Reading an antibody interface through its mutations

Target, a META domain-containing protein from Micromonospora: MLEPPVVTDEARRALTPAVALPATLVPAGQRQPVGRWVPASGHKAAYVEFTADGEWHGSDGCNDESGRWIAAAGGTLLACARPITLAVCAESVPIGQWVTTTRRAGLDGEVLVLLDAQGDETGRLSPTN

Starting antibody Fv: VH: QVQLQESGPGLVKPSETLSLTCTVSGFSIEYYTNHWVRQAPGKGLEWLGVINSAGSTSYNTPFTSRLTISVDTSKNQFSLKLSSVTAADTAVYYCARLNDGILDHWGQGTLVTVSS VL: EIVLTQSPDFQSVTPKEKVTITCRASQSVGEFLHWYQQKPDQSPKLLIKHASTLVSGIPSRFSGSGSGTDFTLTINSLEAEDAATYYCQQDTKGRITFGQGTKLEIK

A model of the two together, with the target as the first chain:
Amino acid sequence: MLEPPVVTDEARRALTPAVALPATLVPAGQRQPVGRWVPASGHKAAYVEFTADGEWHGSDGCNDESGRWIAAAGGTLLACARPITLAVCAESVPIGQWVTTTRRAGLDGEVLVLLDAQGDETGRLSPTN
Amino acid sequence: QVQLQESGPGLVKPSETLSLTCTVSGFSIEYYTNHWVRQAPGKGLEWLGVINSAGSTSYNTPFTSRLTISVDTSKNQFSLKLSSVTAADTAVYYCARLNDGILDHWGQGTLVTVSS
Amino acid sequence: EIVLTQSPDFQSVTPKEKVTITCRASQSVGEFLHWYQQKPDQSPKLLIKHASTLVSGIPSRFSGSGSGTDFTLTINSLEAEDAATYYCQQDTKGRITFGQGTKLEIK
């Protein structure tokens, strides 16, 4: 009998079943994330862009990040980031962390609301244009 | 111009079902969740529940056994039915939409009186 | 279940004075707390969103502050038209709740 692998915190978060979106959100369509988004707070430099080919690219206002993403029914949104070396800046929005900790996305009007597996909000995004 | 308008009978007999419709214009109902809120005369605001365009609902706890909210996206309408009403259900009923966590547009409200 | 408790329930205020209204949540709501004004026979009108963001078109004498469980709406230099009932509202956990309201009158 093989010994079970050590479960990292990242693996535990990914394997945790995600709670359903609350009725106060409209589940994001599988292509809804495609496009460019900025923090709903209005931070000018931070952004994330999802492309239909399964790539995402963004910036926290200081560091550029990128990775892969997939979507599924019920607003399911999963993303990973490529390894990067981080510069420290005084004012940044951790938009990459919002994206990579998200398990579901829902619409609250024009705003894309990102939630983790527990249904806690990780971030809010407004569309550009 | 974003608008919401409540309609339905202003008088309902005790034990019967209160039925209201909210008709919306100036926005697509598919991107917003839609809410019912009521206010008894001289009292505060009371949230009743919400429906999204996929038909998912959430109701305030005291109403879970009596309240049904429904949506018809092809007509840009959503509706409220409250069964087994009593005089305590006399109130102004508002429909409203949620945007970015706030009820940013409200209907003008309609008074429904529960009386013999 | 999150309960919002406002204080005071009622206040009679002299024009040009500063008014402070509080809202306390039974559990943390982060910054997801909003303020509405309602005049007689009218629908509620949004004043402040997300604890402290003033809505476009609302006079700058209105401001909001707080996070977590304790929130404040402030009216600097009250005007006669500010006589109304004020409500706080939260939107967490797929539910909406309102405070019980605070009625302001002009002396």

Heavy and light chain residues carry the prefixes H: and L:, and target residues have none. Numbering is sequential along each chain, not by an antibody scheme. The site includes a loop from Pro22 to Pro27, a strand-and-loop segment from Leu107 to Val111, and the charged residues Asp120 and Arg124. Every structure and change in binding here is computed, not measured. Each variant is built on and compared with the template, the best design so far.

What is the expected binding outcome of H:p.Thr33Gln?

Prediction: Probably greatly diminished binding. In CDR-H1, H:Thr33 rests against Thr24 and Leu25. With glutamine, the complex cannot be modelled reliably, perhaps because the longer side chain lacks room.

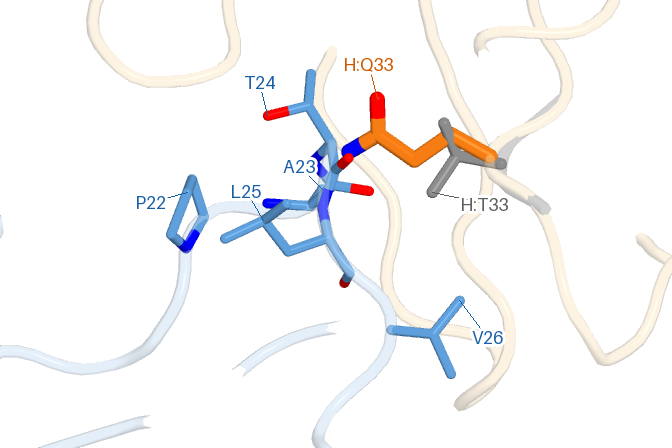
H:p.Thr33Gln overlaid on the template's pose near Thr24 and Leu25, with the old side chain gray, the new one orange and target residues blue. Dashes in these pictures mark polar contacts in a single prediction; a bond that most other predictions lack is treated as absent in the text.

For binding to the target, is L:p.Asp91Glu an upgrade or a downgrade?

Prediction: An upgrade. In CDR-L3, L:Asp91 forms a salt bridge with Arg124. Glutamate gives this up to pack against Thr24 and hydrogen-bond to it, while remaining near the like-charged Asp108. Its extra methylene plausibly supplies the reach. This variant becomes the template.

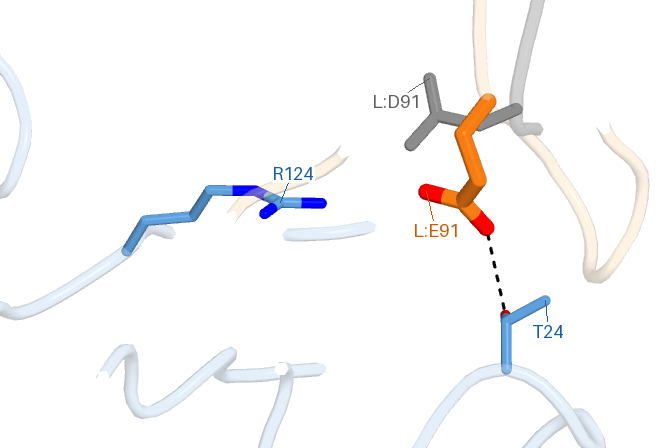
L:p.Asp91Glu with Thr24 and Arg124.

Good or bad for binding: H:p.Thr33Ser?

Prediction: Good. Serine keeps threonine's contact with Thr24 but leaves Leu25. Nearby, H:Asn52 gains a hydrogen bond to the Ala23 backbone, and H:Ser56 now meets Ala23. Removing a methyl group may let CDR-H2 settle against this loop. The template takes on serine.

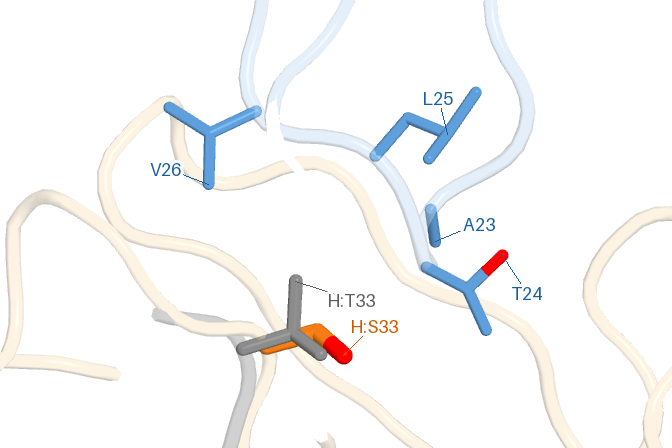
H:p.Thr33Ser with Ala23 through Val26.

If we make H:p.Ser53Asn, do we lose affinity?

Prediction: Yes, modelled affinity falls. Both serine and asparagine only graze Val26 from this CDR-H2 position, so the contacts do not explain the loss. Serine stays.

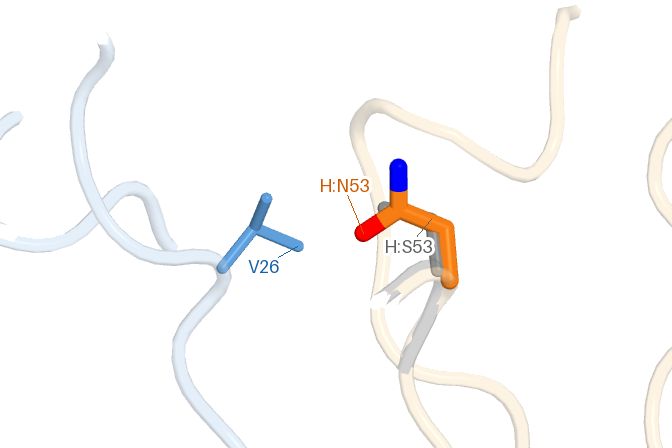
H:p.Ser53Asn beside Val26.

Should H:p.Ser33Asn be avoided?

Prediction: Yes, computed binding drops sharply. Serine lies against Thr24, whereas the asparagine variant has no dependable placement. Since serine outranks threonine and both larger amides fare badly, space at this position is probably tight.

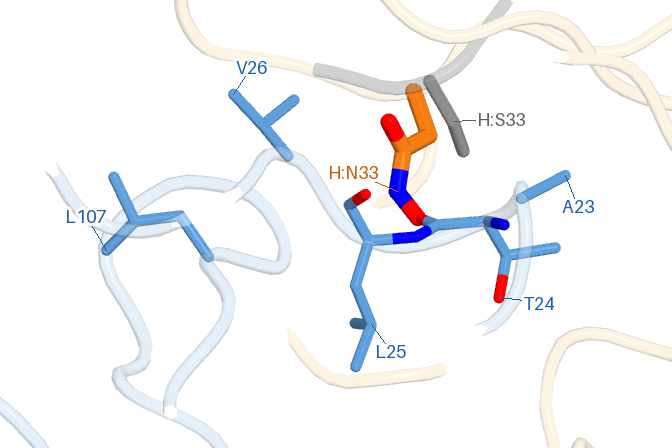
H:p.Ser33Asn with Ala23 through Val26 and Leu107.

Evaluate H:p.Asn52Asp: better binder, worse binder, or equivalent?

Prediction: A much worse binder. H:Asn52 hydrogen-bonds to the backbone of Ala23 and Leu25, while aspartate merely skims the loop. Although similar in shape, aspartate cannot donate hydrogen bonds to backbone carbonyls, a likely reason for the loss. A new salt bridge between L:Glu91 and Arg124 does not compensate.

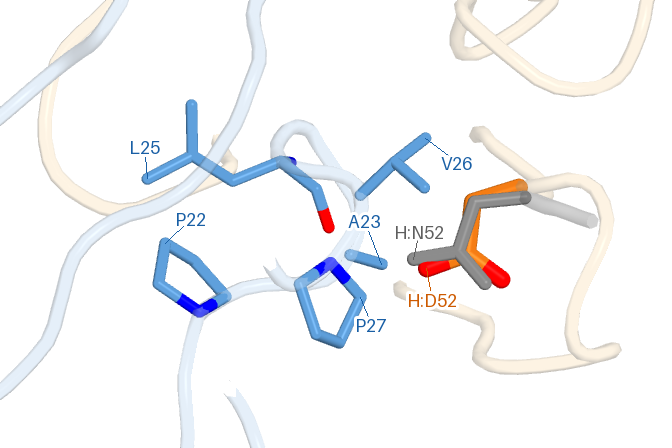
H:p.Asn52Asp near Ala23, Leu25, Val26 and Pro27.

What binding outcome is expected from H:p.Asn99Tyr?

Prediction: Probably much weaker binding. In CDR-H3, H:Asn99 hydrogen-bonds to the Glu110 backbone. Tyrosine replaces this with packing along Asp108 to Val111. Meanwhile H:Asp100 loses its backbone-to-backbone bond with Asp108, H:Leu98 leaves Asp108, and L:Phe32 leaves Arg124. The ring may make its contacts at the cost of displacing its neighbours.

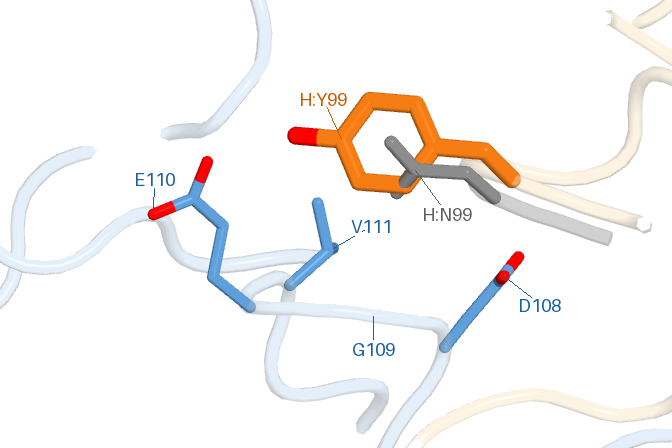
H:p.Asn99Tyr with Asp108 through Val111.

Is H:p.Asp100Glu an upgrade or a downgrade for binding?

Prediction: A downgrade. H:Asp100, also in CDR-H3, bonds to Asp108 through its backbone, touches Val111 and forms a salt bridge with Arg124. Glutamate retains Val111 and some bonding to Asp108, but loses the salt bridge and the backbone pairing. Hydrogen bonds from H:Tyr31 to Gly109 and H:Asn99 to Glu110 also disappear. With charge unchanged, extra length is the likely problem.

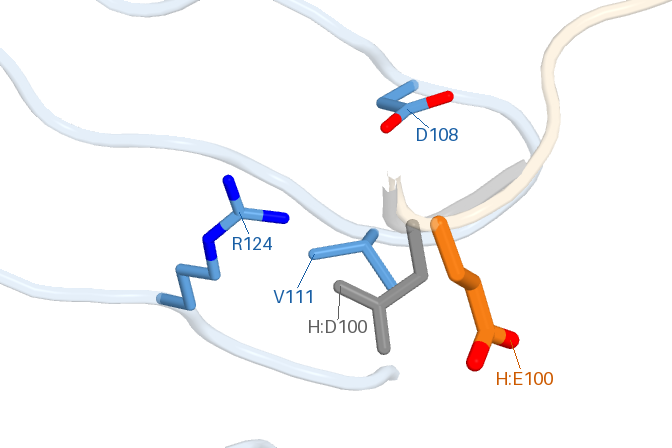
H:p.Asp100Glu with Asp108, Val111 and Arg124.

Good or bad for binding: H:p.Asn99His?

Prediction: Bad. Histidine trades the bond to the Glu110 backbone for packing and a hydrogen bond at Asp108. H:Tyr31 gains packing against Gly109, as does H:Ala54 against Pro27. However, H:Leu98 leaves Asp108, and H:Asp100 loses its backbone pairing and its Val111 contact. The disturbance to CDR-H3 appears to outweigh the gains.

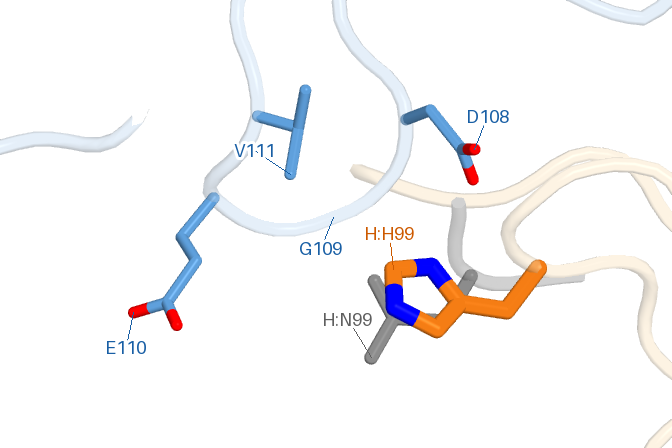
H:p.Asn99His with Asp108 through Val111.

If we make H:p.Val50Arg, do we lose affinity?

Prediction: Yes, expected affinity falls steeply. In CDR-H2, H:Val50 sits against Ala23 and Thr24. Arginine yields no trustworthy model of the complex, suggesting that a long, charged side chain cannot fit where compact, nonpolar valine does.

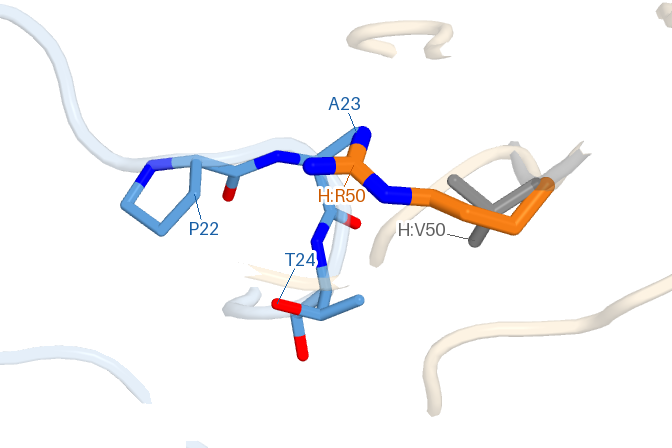
H:p.Val50Arg overlaid on the template's pose near Pro22, Ala23 and Thr24.

Should H:p.Asn99Lys be avoided?

Prediction: Yes, modelled binding drops. A positive charge might seem suited to Asp108 and Glu110, yet lysine only brushes Asp108 and forfeits the bond to the Glu110 backbone. The gains and losses elsewhere repeat those with histidine, plus a new bond from L:Lys93 to the Gln118 backbone. Tyrosine, histidine and lysine all break the backbone pairing of H:Asp100 with Asp108, so the smaller asparagine may help hold the loop in register.

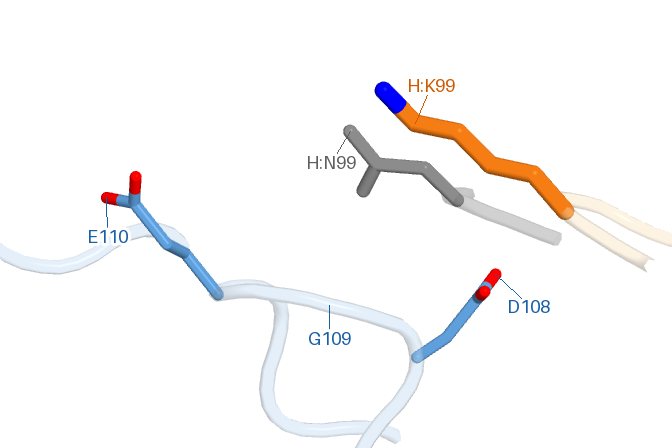
H:p.Asn99Lys with Asp108, Gly109 and Glu110.

Evaluate H:p.Asn52Val: better binder, worse binder, or equivalent?

Prediction: A far worse binder. Valine touches Val26 but cannot make asparagine's hydrogen bonds to Ala23 and Leu25. H:Tyr31 also loses its bond to Gly109, and L:Glu91 comes near the like-charged Glu121. As with aspartate, the missing amide donor is a plausible cause.

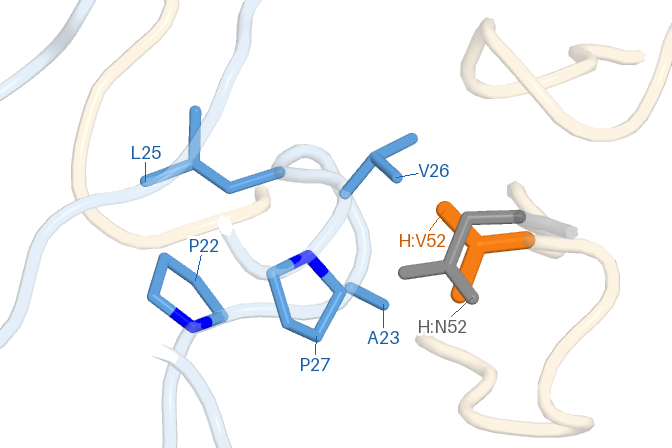
H:p.Asn52Val near Ala23, Leu25 and Val26.

What is the expected binding outcome of H:p.Asp100Asn?

Prediction: Probably about unchanged. Asparagine preserves the backbone bonds to Asp108 and the Val111 contact, and hydrogen-bonds to Arg124 in place of the salt bridge. Relief of repulsion from Asp108 may offset the weaker attraction to Arg124. The template keeps aspartate.

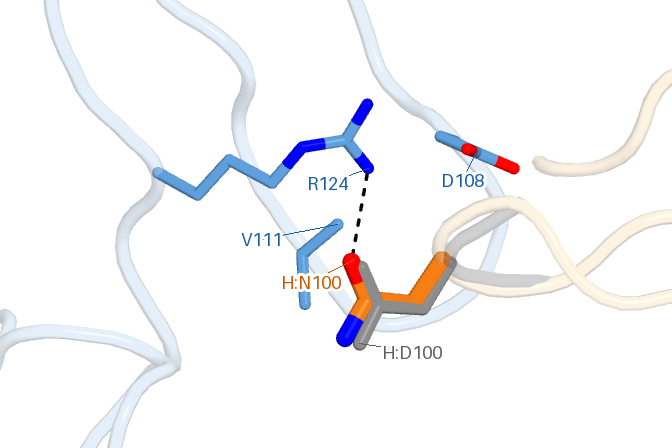
H:p.Asp100Asn with Asp108, Val111 and Arg124.

For binding, is H:p.Gly101Thr an upgrade or a downgrade?

Prediction: An upgrade. Either residue bonds to Asp108 through its backbone, and H:Leu98 loses contact with Asp108, so the contacts offer no clear explanation. Threonine might steady CDR-H3, being less flexible than glycine. The mutation joins the template.

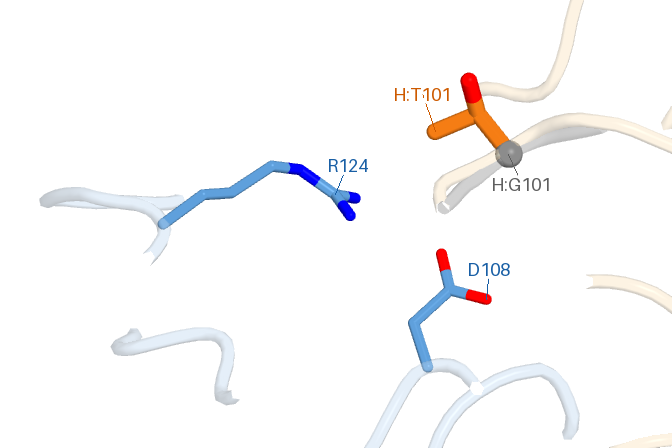
H:p.Gly101Thr with Asp108 and Arg124.

Good or bad for binding: H:p.Asp100Arg?

Prediction: Very bad. Aspartate fits among Asp108, Val111 and Arg124, but no credible bound arrangement emerges with arginine. It is probably too long, and would bring positive charge toward Arg124.

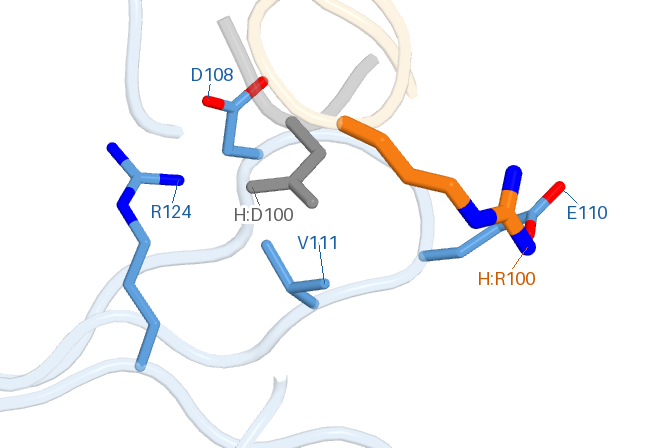
H:p.Asp100Arg overlaid on the template's pose near Asp108, Glu110, Val111 and Arg124.

If we make L:p.Gly94Asp, do we lose affinity?

Prediction: Yes, computed affinity falls. In CDR-L3, L:Gly94 scarcely reaches Pro22 and Thr24. Aspartate packs against Pro22, and new hydrogen bonds link H:Ser33 to Thr24 and L:Lys93 to Thr24 and Gly119, while H:Asn52 leaves Val26. These contacts do not readily explain the decline, though confining a charge or losing glycine's flexibility could be costly. Glycine stays.

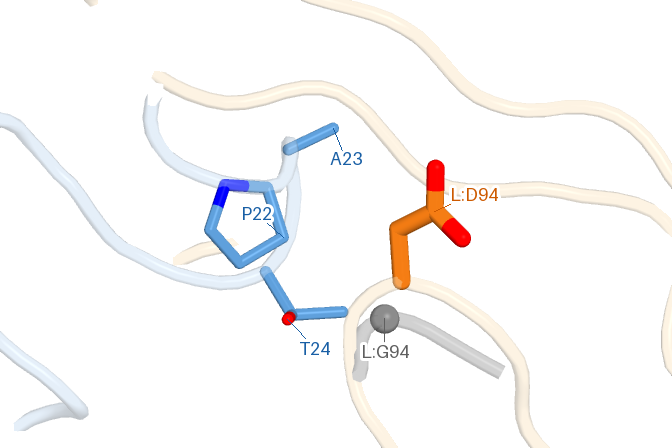
L:p.Gly94Asp with Pro22, Ala23 and Thr24.

Should H:p.Asp100Ser be avoided?

Prediction: Yes, expected binding drops greatly. Serine's backbone still bonds to Asp108, but the backbone-to-backbone pairing, Val111 contact and Arg124 salt bridge are gone. H:Asn99 also releases Glu110, and H:Asn52 leaves Val26. Serine seems too short for a space that aspartate and asparagine fill.

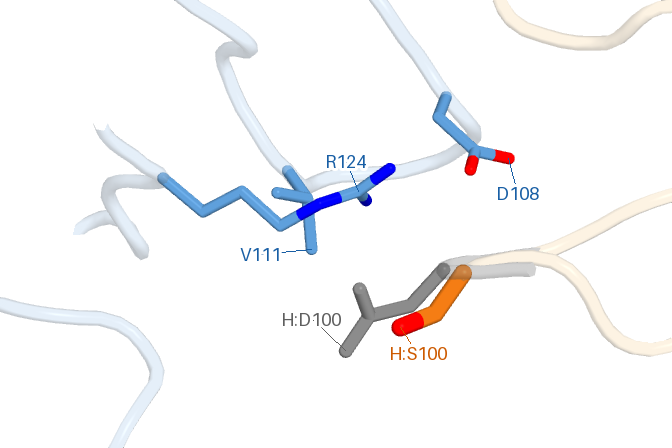
H:p.Asp100Ser with Asp108, Val111 and Arg124.

The best design combines L:p.Asp91Glu, H:p.Thr33Ser and H:p.Gly101Thr, and is predicted to bind far better than the starting antibody.

Final sequence: VH: QVQLQESGPGLVKPSETLSLTCTVSGFSIEYYSNHWVRQAPGKGLEWLGVINSAGSTSYNTPFTSRLTISVDTSKNQFSLKLSSVTAADTAVYYCARLNDTILDHWGQGTLVTVSS VL: EIVLTQSPDFQSVTPKEKVTITCRASQSVGEFLHWYQQKPDQSPKLLIKHASTLVSGIPSRFSGSGSGTDFTLTINSLEAEDAATYYCQQETKGRITFGQGTKLEIK

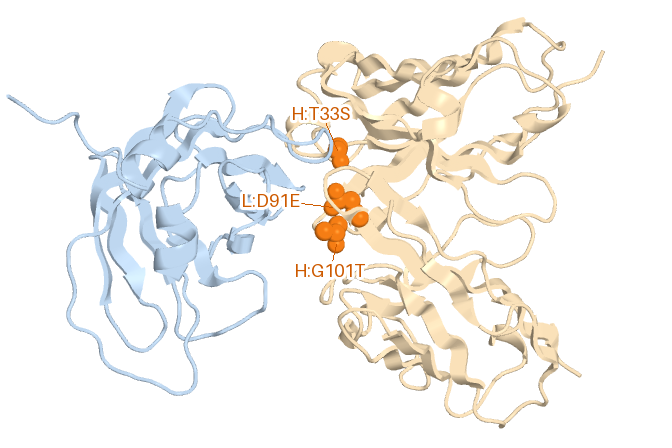
The final complex, with the target pale blue, the binder pale orange and side chains that differ from the start as orange spheres.

The predictions favor a binder that meets this target's exposed backbone with closely sized side chains. Along Ala23 to Val26, they favor a small serine at H:33, a compact nonpolar valine at H:50, a hydrogen-bond-donating asparagine at H:52, and a glutamate at L:91 long enough to reach Thr24.

Along Leu107 to Val111, they favor asparagine at H:99, aspartate or asparagine at H:100, and threonine over glycine at H:101. At H:100, size and hydrogen bonding appear to matter more than negative charge. The modelled interface also uses H:Tyr31 and H:Tyr32 at Gly109, L:Phe32 against Arg124, and a salt bridge from L:Lys93 to Asp120, though no variant tests these positions.

The predictions argue against larger side chains at H:33, H:50 and H:99, longer or shorter ones at H:100, removal of the amide at H:52, asparagine at H:53 and aspartate at L:94. In these models, added packing or a complementary charge does not make up for disrupted hydrogen bonds to the target's backbone.